# A nanobody against the helical face of Csm2

A glutamate projects from one helix of Csm2, and in the starting model all three binding loops (CDRs) of a nanobody met around it. The target was the CRISPR system Cms protein Csm2 from Bacillota, or possibly one domain of it. All structures and outcomes here came from computational prediction and assessment of the interface, not from measurement.

Target sequence: MVKLNELTYVTQAENVIKNLEKDRYGNIYLTTSKIRNLLGMISEIYNEAAHETGAELSIDLQSRIQYLKLRFVYEAGRKRAVKDFVEKAGILQYIDHIGKSRDGFLLFCKYMEALVAYHKYYGGRD

Starting nanobody: EVQLVESGGGVVQPGGSLRLSCVASRISSSIYAMAWYRQTPGNQRDWLATILSSGKTLYADSVKGRFTVSRDNAKNTVYLQMNSLRPEDTALYYCRDLFSDYWGQGTLVTVSS

Computed backbone of the complex, before any changes:
């Protein structure tokens, strides 16, 4: 199981976006509003984790991060483009890898930011 | 709540330069990815540039080579250096982070003789 890497996650995010499903005209199926909504799902947890100190996440944050997997599964079940993204980005696997690591969760959030940024860069549409 | 305040707009001649600033306030000590947009009357906001938390920068083709985005994390500030300005760069300029659904008032850049 591959872990996110501080040195390579940006390039990995770019490659994920470049390989998302596209229509016959080359437009990425995943919309800007959908990917931003997925980023929004982590924002409250991210703000709390970034505000705390120490190497380990509180039990409350660990529990909320694990619940986040269910939210990603739900959104993936609603739209094929979201399922394609969640699978290719490895979202559920990376969440499993966080465990109690505060720095691990913060890196996951940076990866999500990079995914959203490259989605826009490669012409993601509303 | 994230609050973004853009500044540094003004009137400048074609070929001139301006440096825009975006000051952010946040709950956390981290700075997220930040982006610059611009808008002309009756049109959608156009994405111009993004700077990631890593420092990696991305640019729209229309401004690549003329605009440079940078950040000063100690001041929670993102900058847009605009060089070789053209009349078509006249617009209201906004900054935005990826977590915010809010747009500020923006800062007006006018490029004319």
């Amino acid at each position: 199981m591959v872990k996110l890497n501080e040195l390579t996650y940006v390039t990995q995010a770019e490659n994920v976006i470049k390989n998302l499903e596209k229509d016959r005209y080359g437009n990425i199926y995943l919309t800007t509003s959908k990917i931003r909504n997925l980023l929004g799902m982590i924002s409250e947890i991210y703000n709390e984790a970034a505000h705390e100190t120490g190497a380990e996440l509180s039990i409350d944050l660990q529990s909320r991060i694990q619940y986040l997997k269910l939210r990603f599964v739900y959104e993936a079940g609603r739209k094929r483009a979201v399922k394609d993204f969640v699978e290719k980005a490895g979202i559920l696997q990376y969440i499993d890898h966080i465990g109690k690591s505060r720095d691990g969760f913060l890196l996951f959030c940076k990866y999500m930011e990079a995914l959203v940024a490259y989605h826009k860069y490669y012409g993601g549409r509303d | 709540e994230v609050q973004l305040v853009e500044s540094g707009g003004g009137v400048v001649q074609p070929g001139g330069s301006l440096r825009l600033s975006c000051v952010a306030s946040r709950i956390s000590s981290s700075i997220y990815a930040m982006a610059w947009y611009r808008q002309t009357p009756g049109n959608q906001r156009d994405w111009l540039a993004t700077i990631l938390s890593s420092g990696k920068t991305l640019y729209a083709d229309s401004v690549k080579g003329r605009f440079t985005v940078s950040r000063d994390n100690a001041k929670n500030t993102v900058y847009l250096q605009m060089n070789s300005l053209r009349p078509e760069d006249t617009a209201l300029y906004y900054c935005r982070d990826l977590f915010s659904d809010y747009w500020g008032q923006g800062t007006l850049v006018t490029v004319s003789s």

Numbering runs sequentially along each chain and follows no antibody scheme. The glutamate is the target's Glu113. Every substitution was made in the nanobody, and each variant was built on and compared with the current lead, initially the starting design.

## The aromatic contacts and their neighbours

The first variant had tryptophan in place of Tyr32 in CDR1 and phenylalanine in place of Ser54 in CDR2. Tyr32 had rested against the target's Tyr46 and hydrogen-bonded to its Asn47, while Ser54 only grazed the target's Tyr9 and Val10. Relative to the current lead, the pair made the nanobody a far poorer predicted binder. No reliable binding position emerged. Added bulk may have crowded the interface, but the two effects could not be separated.

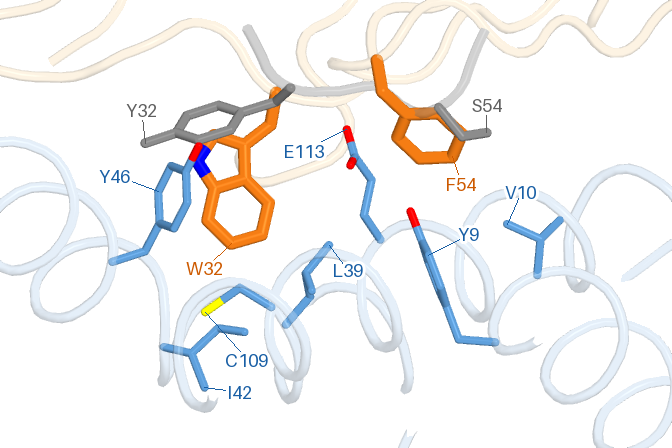
Tryptophan in place of Tyr32 and phenylalanine in place of Ser54 near the target's Tyr9, Val10, Tyr46 and Glu113, with old side chains gray, new ones orange and target residues blue. The close-ups each come from a single predicted structure, whose polar contacts are dashed; a bond that most other predictions lack is treated as absent in the text.

Next came tyrosine in place of Phe99, a CDR3 residue nestled among the target's Leu39, Ile42, Ser43, Tyr46 and Glu113. Afterwards, the nanobody was predicted to hold the target much more loosely than the current lead did, and its placement became uncertain. Tyrosine adds only a hydroxyl, so this largely nonpolar recess probably lacked either room or a hydrogen-bonding partner for it.

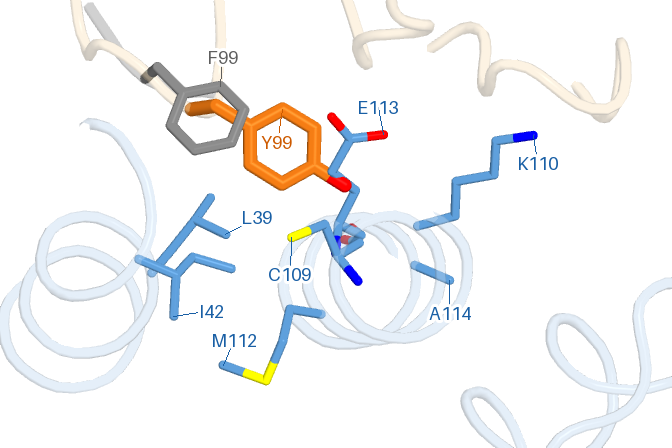
Tyrosine in place of Phe99, overlaid on the earlier pose beside the target's Leu39, Ile42, Met112 and Glu113.

The following variant had tryptophan in place of Ser100, a CDR3 residue with no consistent target contact. Predicted binding after this substitution was far weaker, and the complex could not be modelled with confidence. A large ring here may have disturbed the short loop that presents Phe99.

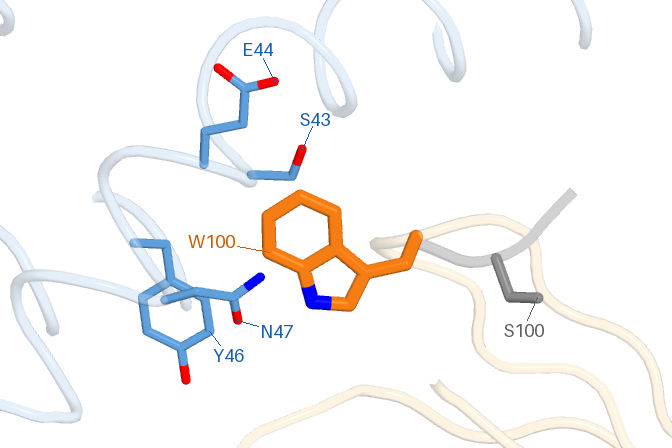
Tryptophan in place of Ser100, overlaid on the earlier pose near the target's Ser43, Glu44, Tyr46 and Asn47.

## CDR1 and CDR2 along the target helices

Another variant put lysine in place of Leu58, which lay in CDR2 against the target's Ala117, Tyr118 and Tyr121. Basically, this pushed predicted binding sharply downward, leaving no dependable pose. A methyl group and aromatic rings make a good seat for leucine, and probably offered too little to repay stripping water from a charged amine.

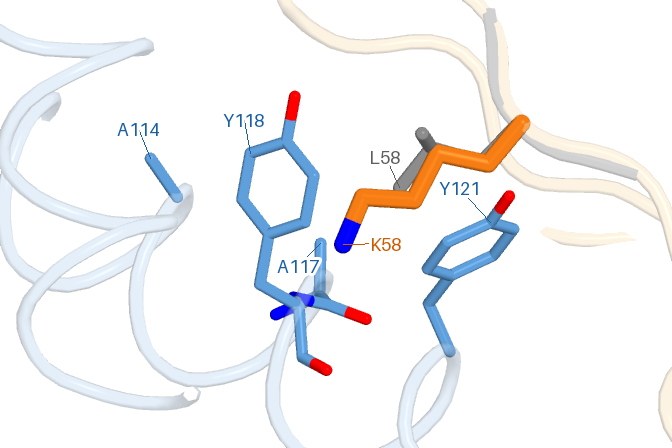
Lysine in place of Leu58, overlaid on the earlier pose by the target's Ala117, Tyr118 and Tyr121.

Lysine was then tried in place of both Tyr32 and Ser53. Tyr32 had engaged the target's Tyr46 and Asn47, and Ser53, in CDR2, had hydrogen-bonded to its Glu113. Relative to the current lead, the result was a much poorer predicted binder, with no well-defined position on the target. Lysine can pair with glutamate, but long, charged chains may have fitted badly here, close to the target's own Lys110. Neither substitution could be blamed alone.

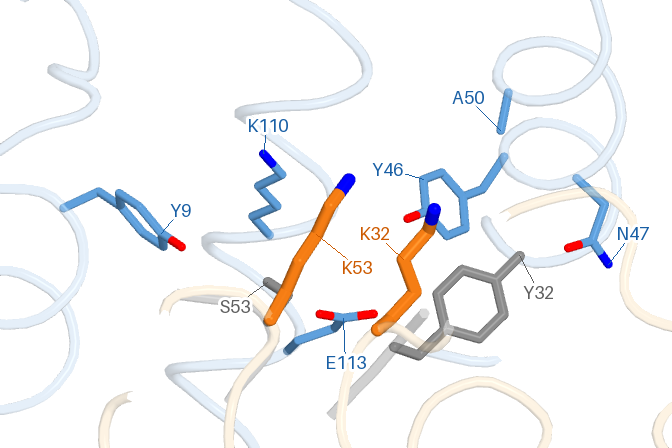
Lysine in place of Tyr32 and Ser53, overlaid on the earlier pose near the target's Tyr46, Asn47, Lys110 and Glu113.

The next substitution was asparagine in place of Lys56, a CDR2 residue that brushed the target's Val10 and Tyr118. With it, the modelled nanobody held on more loosely than the current lead, and its docking was uncertain. Such light contacts hardly explained the result, though asparagine lacks the long hydrocarbon stem that lysine can lay against a valine.

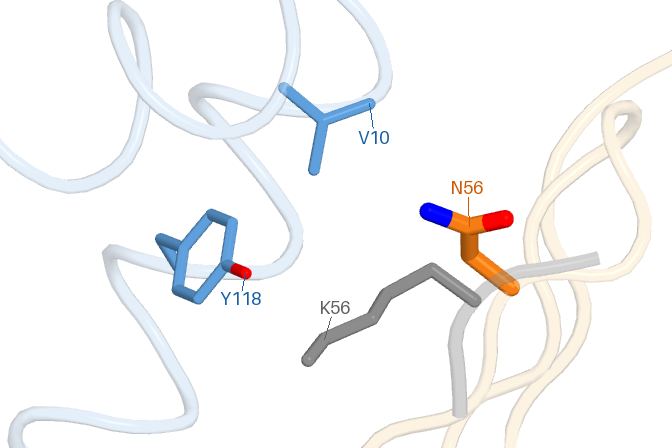
Asparagine in place of Lys56, with the target's Val10 and Tyr118.

Histidine in place of Tyr32 came together with isoleucine in place of Thr50. Tyr32 had contacted the target's Tyr46 and Asn47, while Thr50, in CDR2, only just reached its Ala117. Predicted binding after these substitutions was far stronger, and this variant became the current lead.

Ile50 settled against the target's Ala117 and Lys120, while His32 lightly touched its Ser43 and Glu113. The nanobody's Leu52 traded contact with the target's Val10 for Glu113, its Phe99 left the target's Ser43, and its Asp101 formed a salt bridge with the target's Arg36. Better nonpolar packing at 50 and a smaller ring at 32 may have let the nanobody reseat itself, although the credit belonged to the pair.

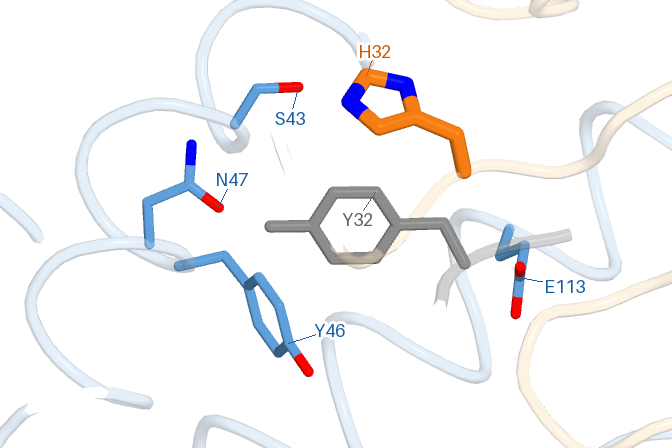
Histidine in place of Tyr32, with the target's Ser43, Tyr46, Asn47 and Glu113.

The subsequent variant added histidine in place of Ile27 in CDR1. Its backbone had hydrogen-bonded to the target's His51 in the starting design, but in the current lead Ile27 had no stable contact. The substitution pushed predicted binding strongly upward, and the variant became the current lead, carrying His27, His32 and Ile50.

His27 made no lasting target contact either. The new interactions appeared in CDR3, where Arg96 formed a salt bridge with the target's Asp126, and the backbones of Leu98 and Phe99 hydrogen-bonded to its Arg36. The effect was presumably indirect, perhaps through loop shape, and local contacts did not explain it.

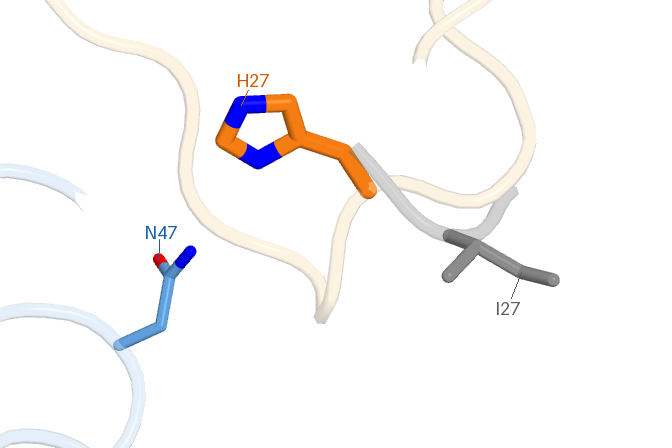
Histidine in place of Ile27, with the target's Asn47.

## CDR3 at the target's Arg36, and the adjoining loops

One variant had isoleucine in place of Leu98, which touched the target's Val116 and bonded to its Arg36 through the backbone. Relative to the current lead, this made the nanobody a far poorer predicted binder. Ile98 contacted the target's Glu113 and Val116, but its backbone bond was gone. The nanobody's Phe99 lost its hold on the target's Arg36 and Val116, and the salt bridge from Arg96 to the target's Asp126 broke. Isoleucine branches closer to the backbone than leucine, which probably shifted the loop.

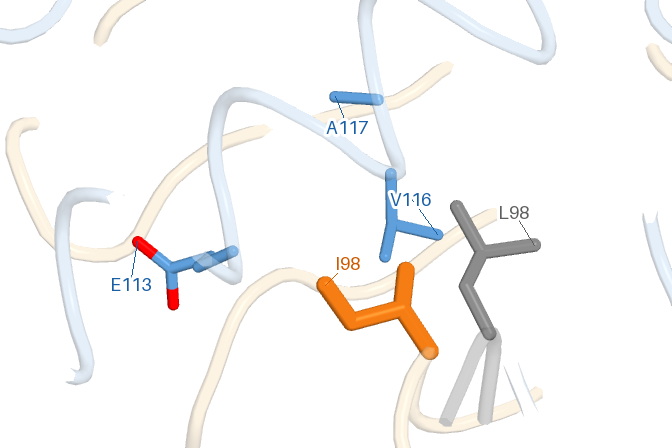
Isoleucine in place of Leu98, with the target's Glu113, Val116 and Ala117.

In CDR1, arginine was tried in place of Ser28, which skimmed the target's Asn47. Afterwards, the nanobody was predicted to hold on about as tightly as the current lead, and the substitution was not kept. Arg28 found no regular partner and probably stayed in solvent, where its length and charge mattered little.

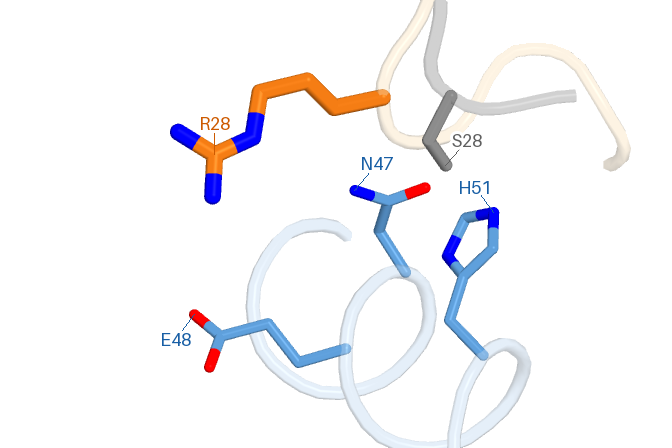
Arginine in place of Ser28, near the target's Asn47, Glu48 and His51.

Back in CDR3, a variant put proline in place of Arg96. This arginine paired with the target's Asp126 but also sat close to the like charges of its Arg36 and Lys120. Computed binding after the substitution was far weaker. Pro96 did not engage the target, and the nanobody's Phe99 lost both its backbone bond to the target's Arg36 and its contact with Met112. Any relief from repulsion was apparently outweighed by the missing salt bridge, proline's constraint on the loop, or both.

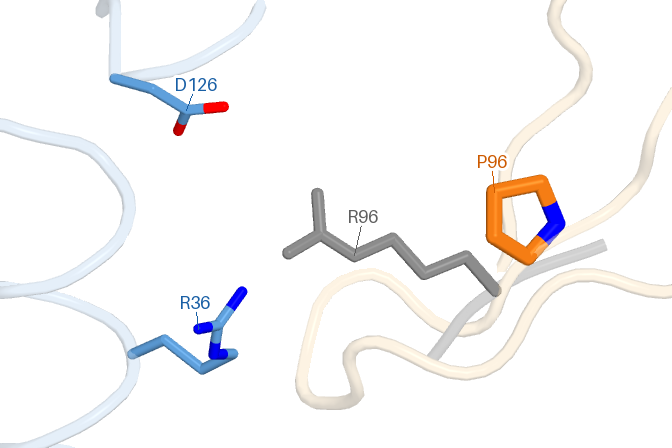
Proline in place of Arg96, with the target's Arg36 and Asp126.

Proline was also tested in place of Asp101, a CDR3 residue that in the current lead only grazed the target's Arg36. This pushed predicted binding downward. Pro101 leaned against Arg36, and the nanobody's Ile31 and Phe99 reached the target's Lys110 and Gly40, respectively. However, the backbone bonds from Leu98 and Phe99 to Arg36 disappeared, as did Phe99's contact with the target's Met112. The new packing seemingly could not offset those losses and the removal of a negative charge beside an arginine.

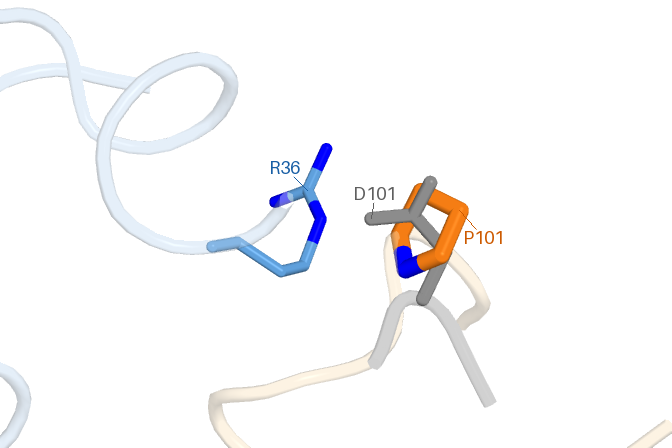
Proline in place of Asp101, with the target's Arg36.

Another variant combined histidine in place of Ala33 in CDR1 with glutamine in place of Leu52 in CDR2. Ala33 had lightly touched the target's Glu113, and Leu52 had covered its Glu113 and Ala114. Relative to the current lead, the pair gave a much poorer predicted binder with no trustworthy pose. Crowding at 33 or added polarity at 52 could each have been responsible.

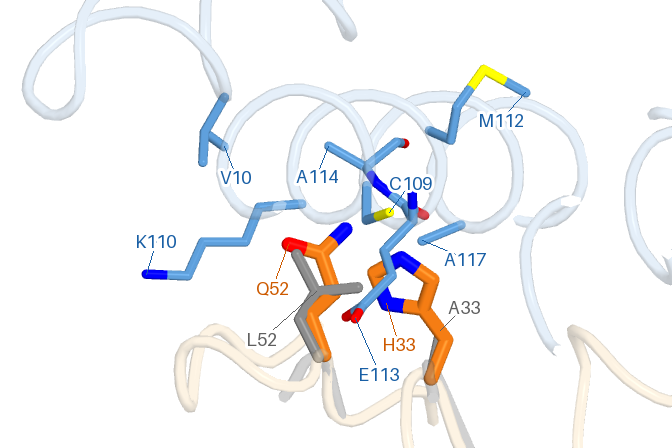
Histidine in place of Ala33 and glutamine in place of Leu52, overlaid on the earlier pose around the target's Glu113, Ala114 and Ala117.

The next variant had glutamine in place of Asp101, again altering the light contact with the target's Arg36. The modelled nanobody then held the target more loosely than the current lead did. Gln101 lay against Arg36, with no other contact changes noted. Proline and glutamine both increased contact and both removed the negative charge, which suggested that attraction to the arginine mattered more than packing.

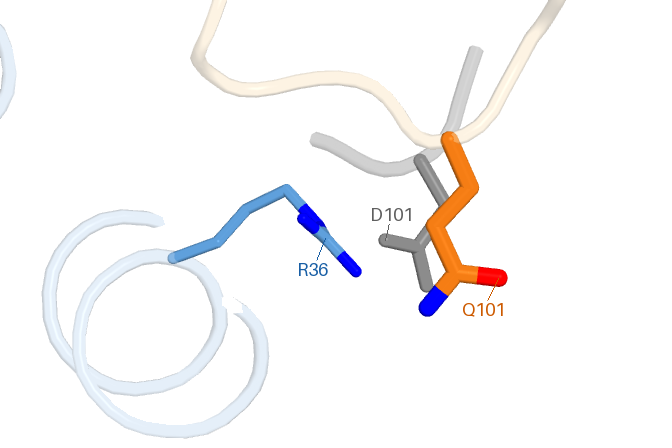
Glutamine in place of Asp101, with the target's Arg36.

## The surface around the target's Glu113 and its flanks

Tryptophan was introduced in place of His32, which in the current lead hydrogen-bonded to the target's Ser43 and rested against both it and Glu113. Predicted binding after this substitution was far weaker. Trp32 spread across the target's Ser43, Tyr46, Cys109 and Glu113 but made no hydrogen bond, and the nanobody's Phe99 lost its links to the target's Arg36 and Met112. The larger ring probably displaced CDR3, consistent with the earlier variant containing Trp32.

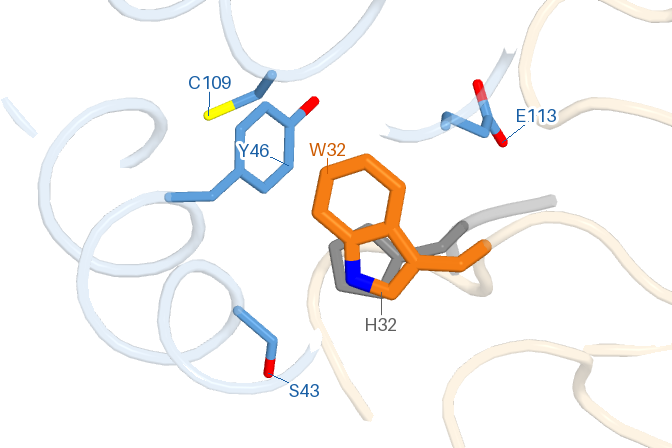
Tryptophan in place of His32, with the target's Ser43, Tyr46, Cys109 and Glu113.

A further variant put proline in place of Leu58, the contact for the target's Ala117, Tyr118 and Tyr121. Basically, this drove predicted binding steeply downward, and the nanobody could not be placed reliably. Proline is short and can disrupt a strand. Together with the lysine result, this suggested that the patch needed a nonpolar side chain with leucine's reach.

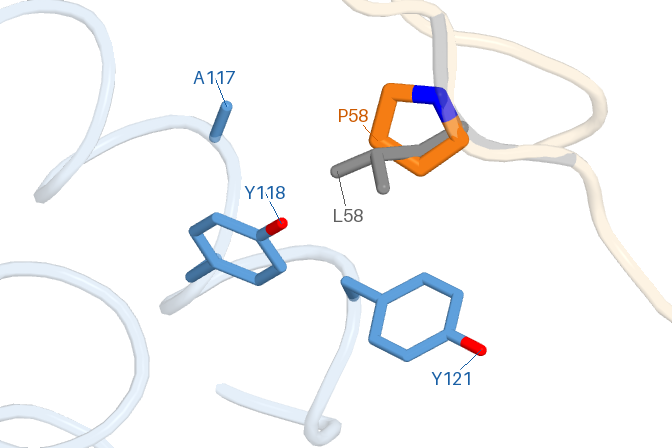
Proline in place of Leu58, overlaid on the earlier pose by the target's Ala117, Tyr118 and Tyr121.

In CDR2, methionine in place of Ser53 was paired with asparagine in place of Tyr59. Ser53 had hydrogen-bonded to the target's Glu113 through both backbone and side chain, while Tyr59 brushed its Tyr121. Relative to the current lead, the pair made a far poorer predicted binder.

Met53 lay against the target's Lys110 and Glu113 without hydrogen bonding, and Asn59 still brushed Tyr121. The nanobody's Phe99 reached the target's Tyr46, but His32, Arg96 and Phe99 lost their polar links to the target's Ser43, Asp126 and Arg36, respectively. Losing the serine's bonds was a plausible cause, though Asn59 may have contributed.

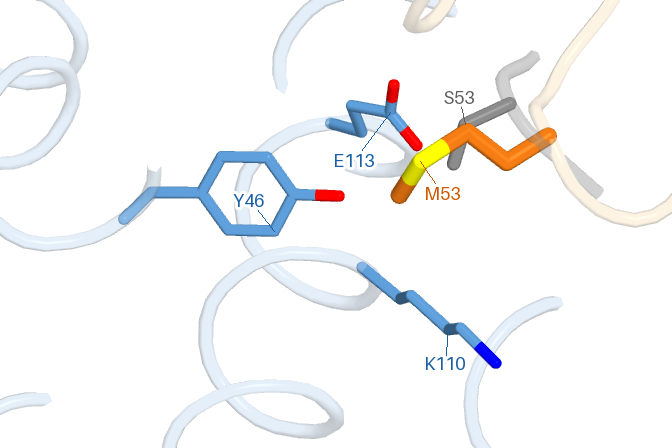
Methionine in place of Ser53, with the target's Tyr46, Lys110 and Glu113.

Proline was then tried in place of Leu52, which sat over the target's Glu113 and Ala114. The nanobody was predicted to hold on far more loosely than the current lead, and no convincing pose was found. Like the earlier glutamine, proline gave up leucine's branched nonpolar tip, and it may also have bent CDR2 beside Ser53.

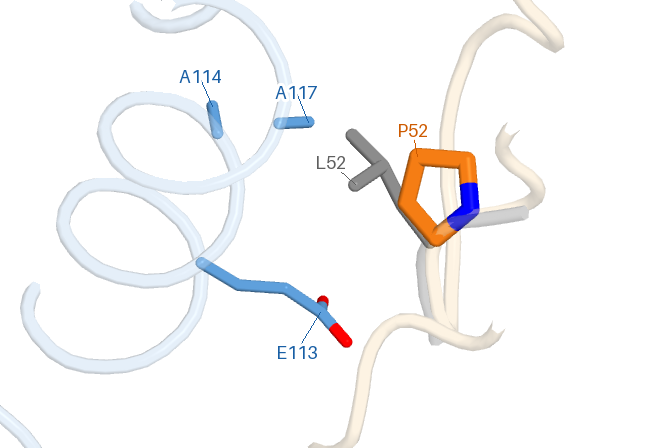
Proline in place of Leu52, overlaid on the earlier pose beside the target's Glu113, Ala114 and Ala117.

In CDR1, a variant had tyrosine in place of Ser30, which made glancing contact with the target's Tyr46 and Asn47. Predicted binding after this substitution was weaker. Tyr30 made no persistent contact, although the nanobody's Leu52 gained one with the target's Ala117. The contacts gave no clear explanation.

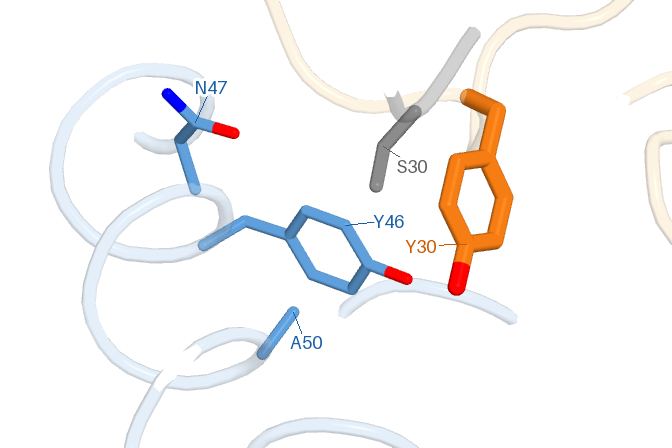
Tyrosine in place of Ser30, near the target's Tyr46, Asn47 and Ala50.

## What the Csm2 surface favored

The best design overall had histidine in place of Ile27, histidine in place of Tyr32 and isoleucine in place of Thr50. It was predicted to bind far better than the starting nanobody, and its interface was modelled with confidence.

Final nanobody: EVQLVESGGGVVQPGGSLRLSCVASRHSSSIHAMAWYRQTPGNQRDWLAIILSSGKTLYADSVKGRFTVSRDNAKNTVYLQMNSLRPEDTALYYCRDLFSDYWGQGTLVTVSS

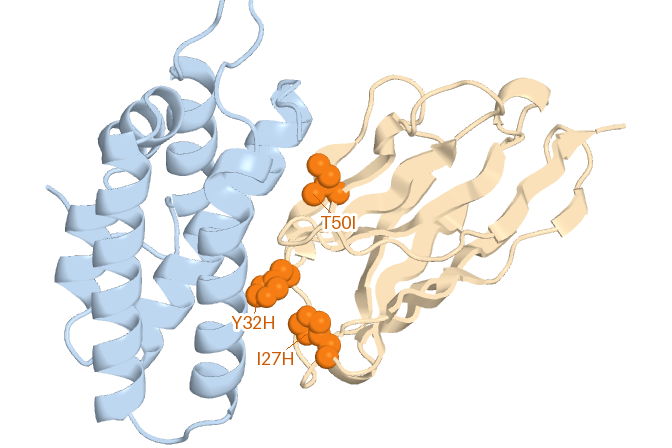
The whole final complex, with the target pale blue, the nanobody pale orange and the side chains that differ from the start as orange spheres.

The predictions favored nonpolar cover along the target helix from Glu113 to Tyr121, supplied by the nanobody's Ile50, Leu52, Leu58 and framework Trp47, with Lys56 resting on the target's Val10 nearby. At the centre they favored compact hydrogen-bonding side chains: Ser53 for the target's Glu113 and His32 for its Ser43.

In CDR3, the preferred arrangement placed Phe99 against the target's Leu39, Met112, Glu113 and Val116, with the backbone of Leu98, Phe99 and Ser100 bonded to the target's Arg36. Arg96 paired with the target's Asp126, and an acidic residue was preferred at 101. His27 helped without a steady contact of its own.

The predictions argued against large rings at nanobody positions 30, 32 and 100, a hydroxyl on Phe99, branching near the backbone at 98, lysine at 58, and proline at 52, 58, 96 or 101. Extra contact was not favored when it came at the cost of the polar bonds holding CDR3 to the target.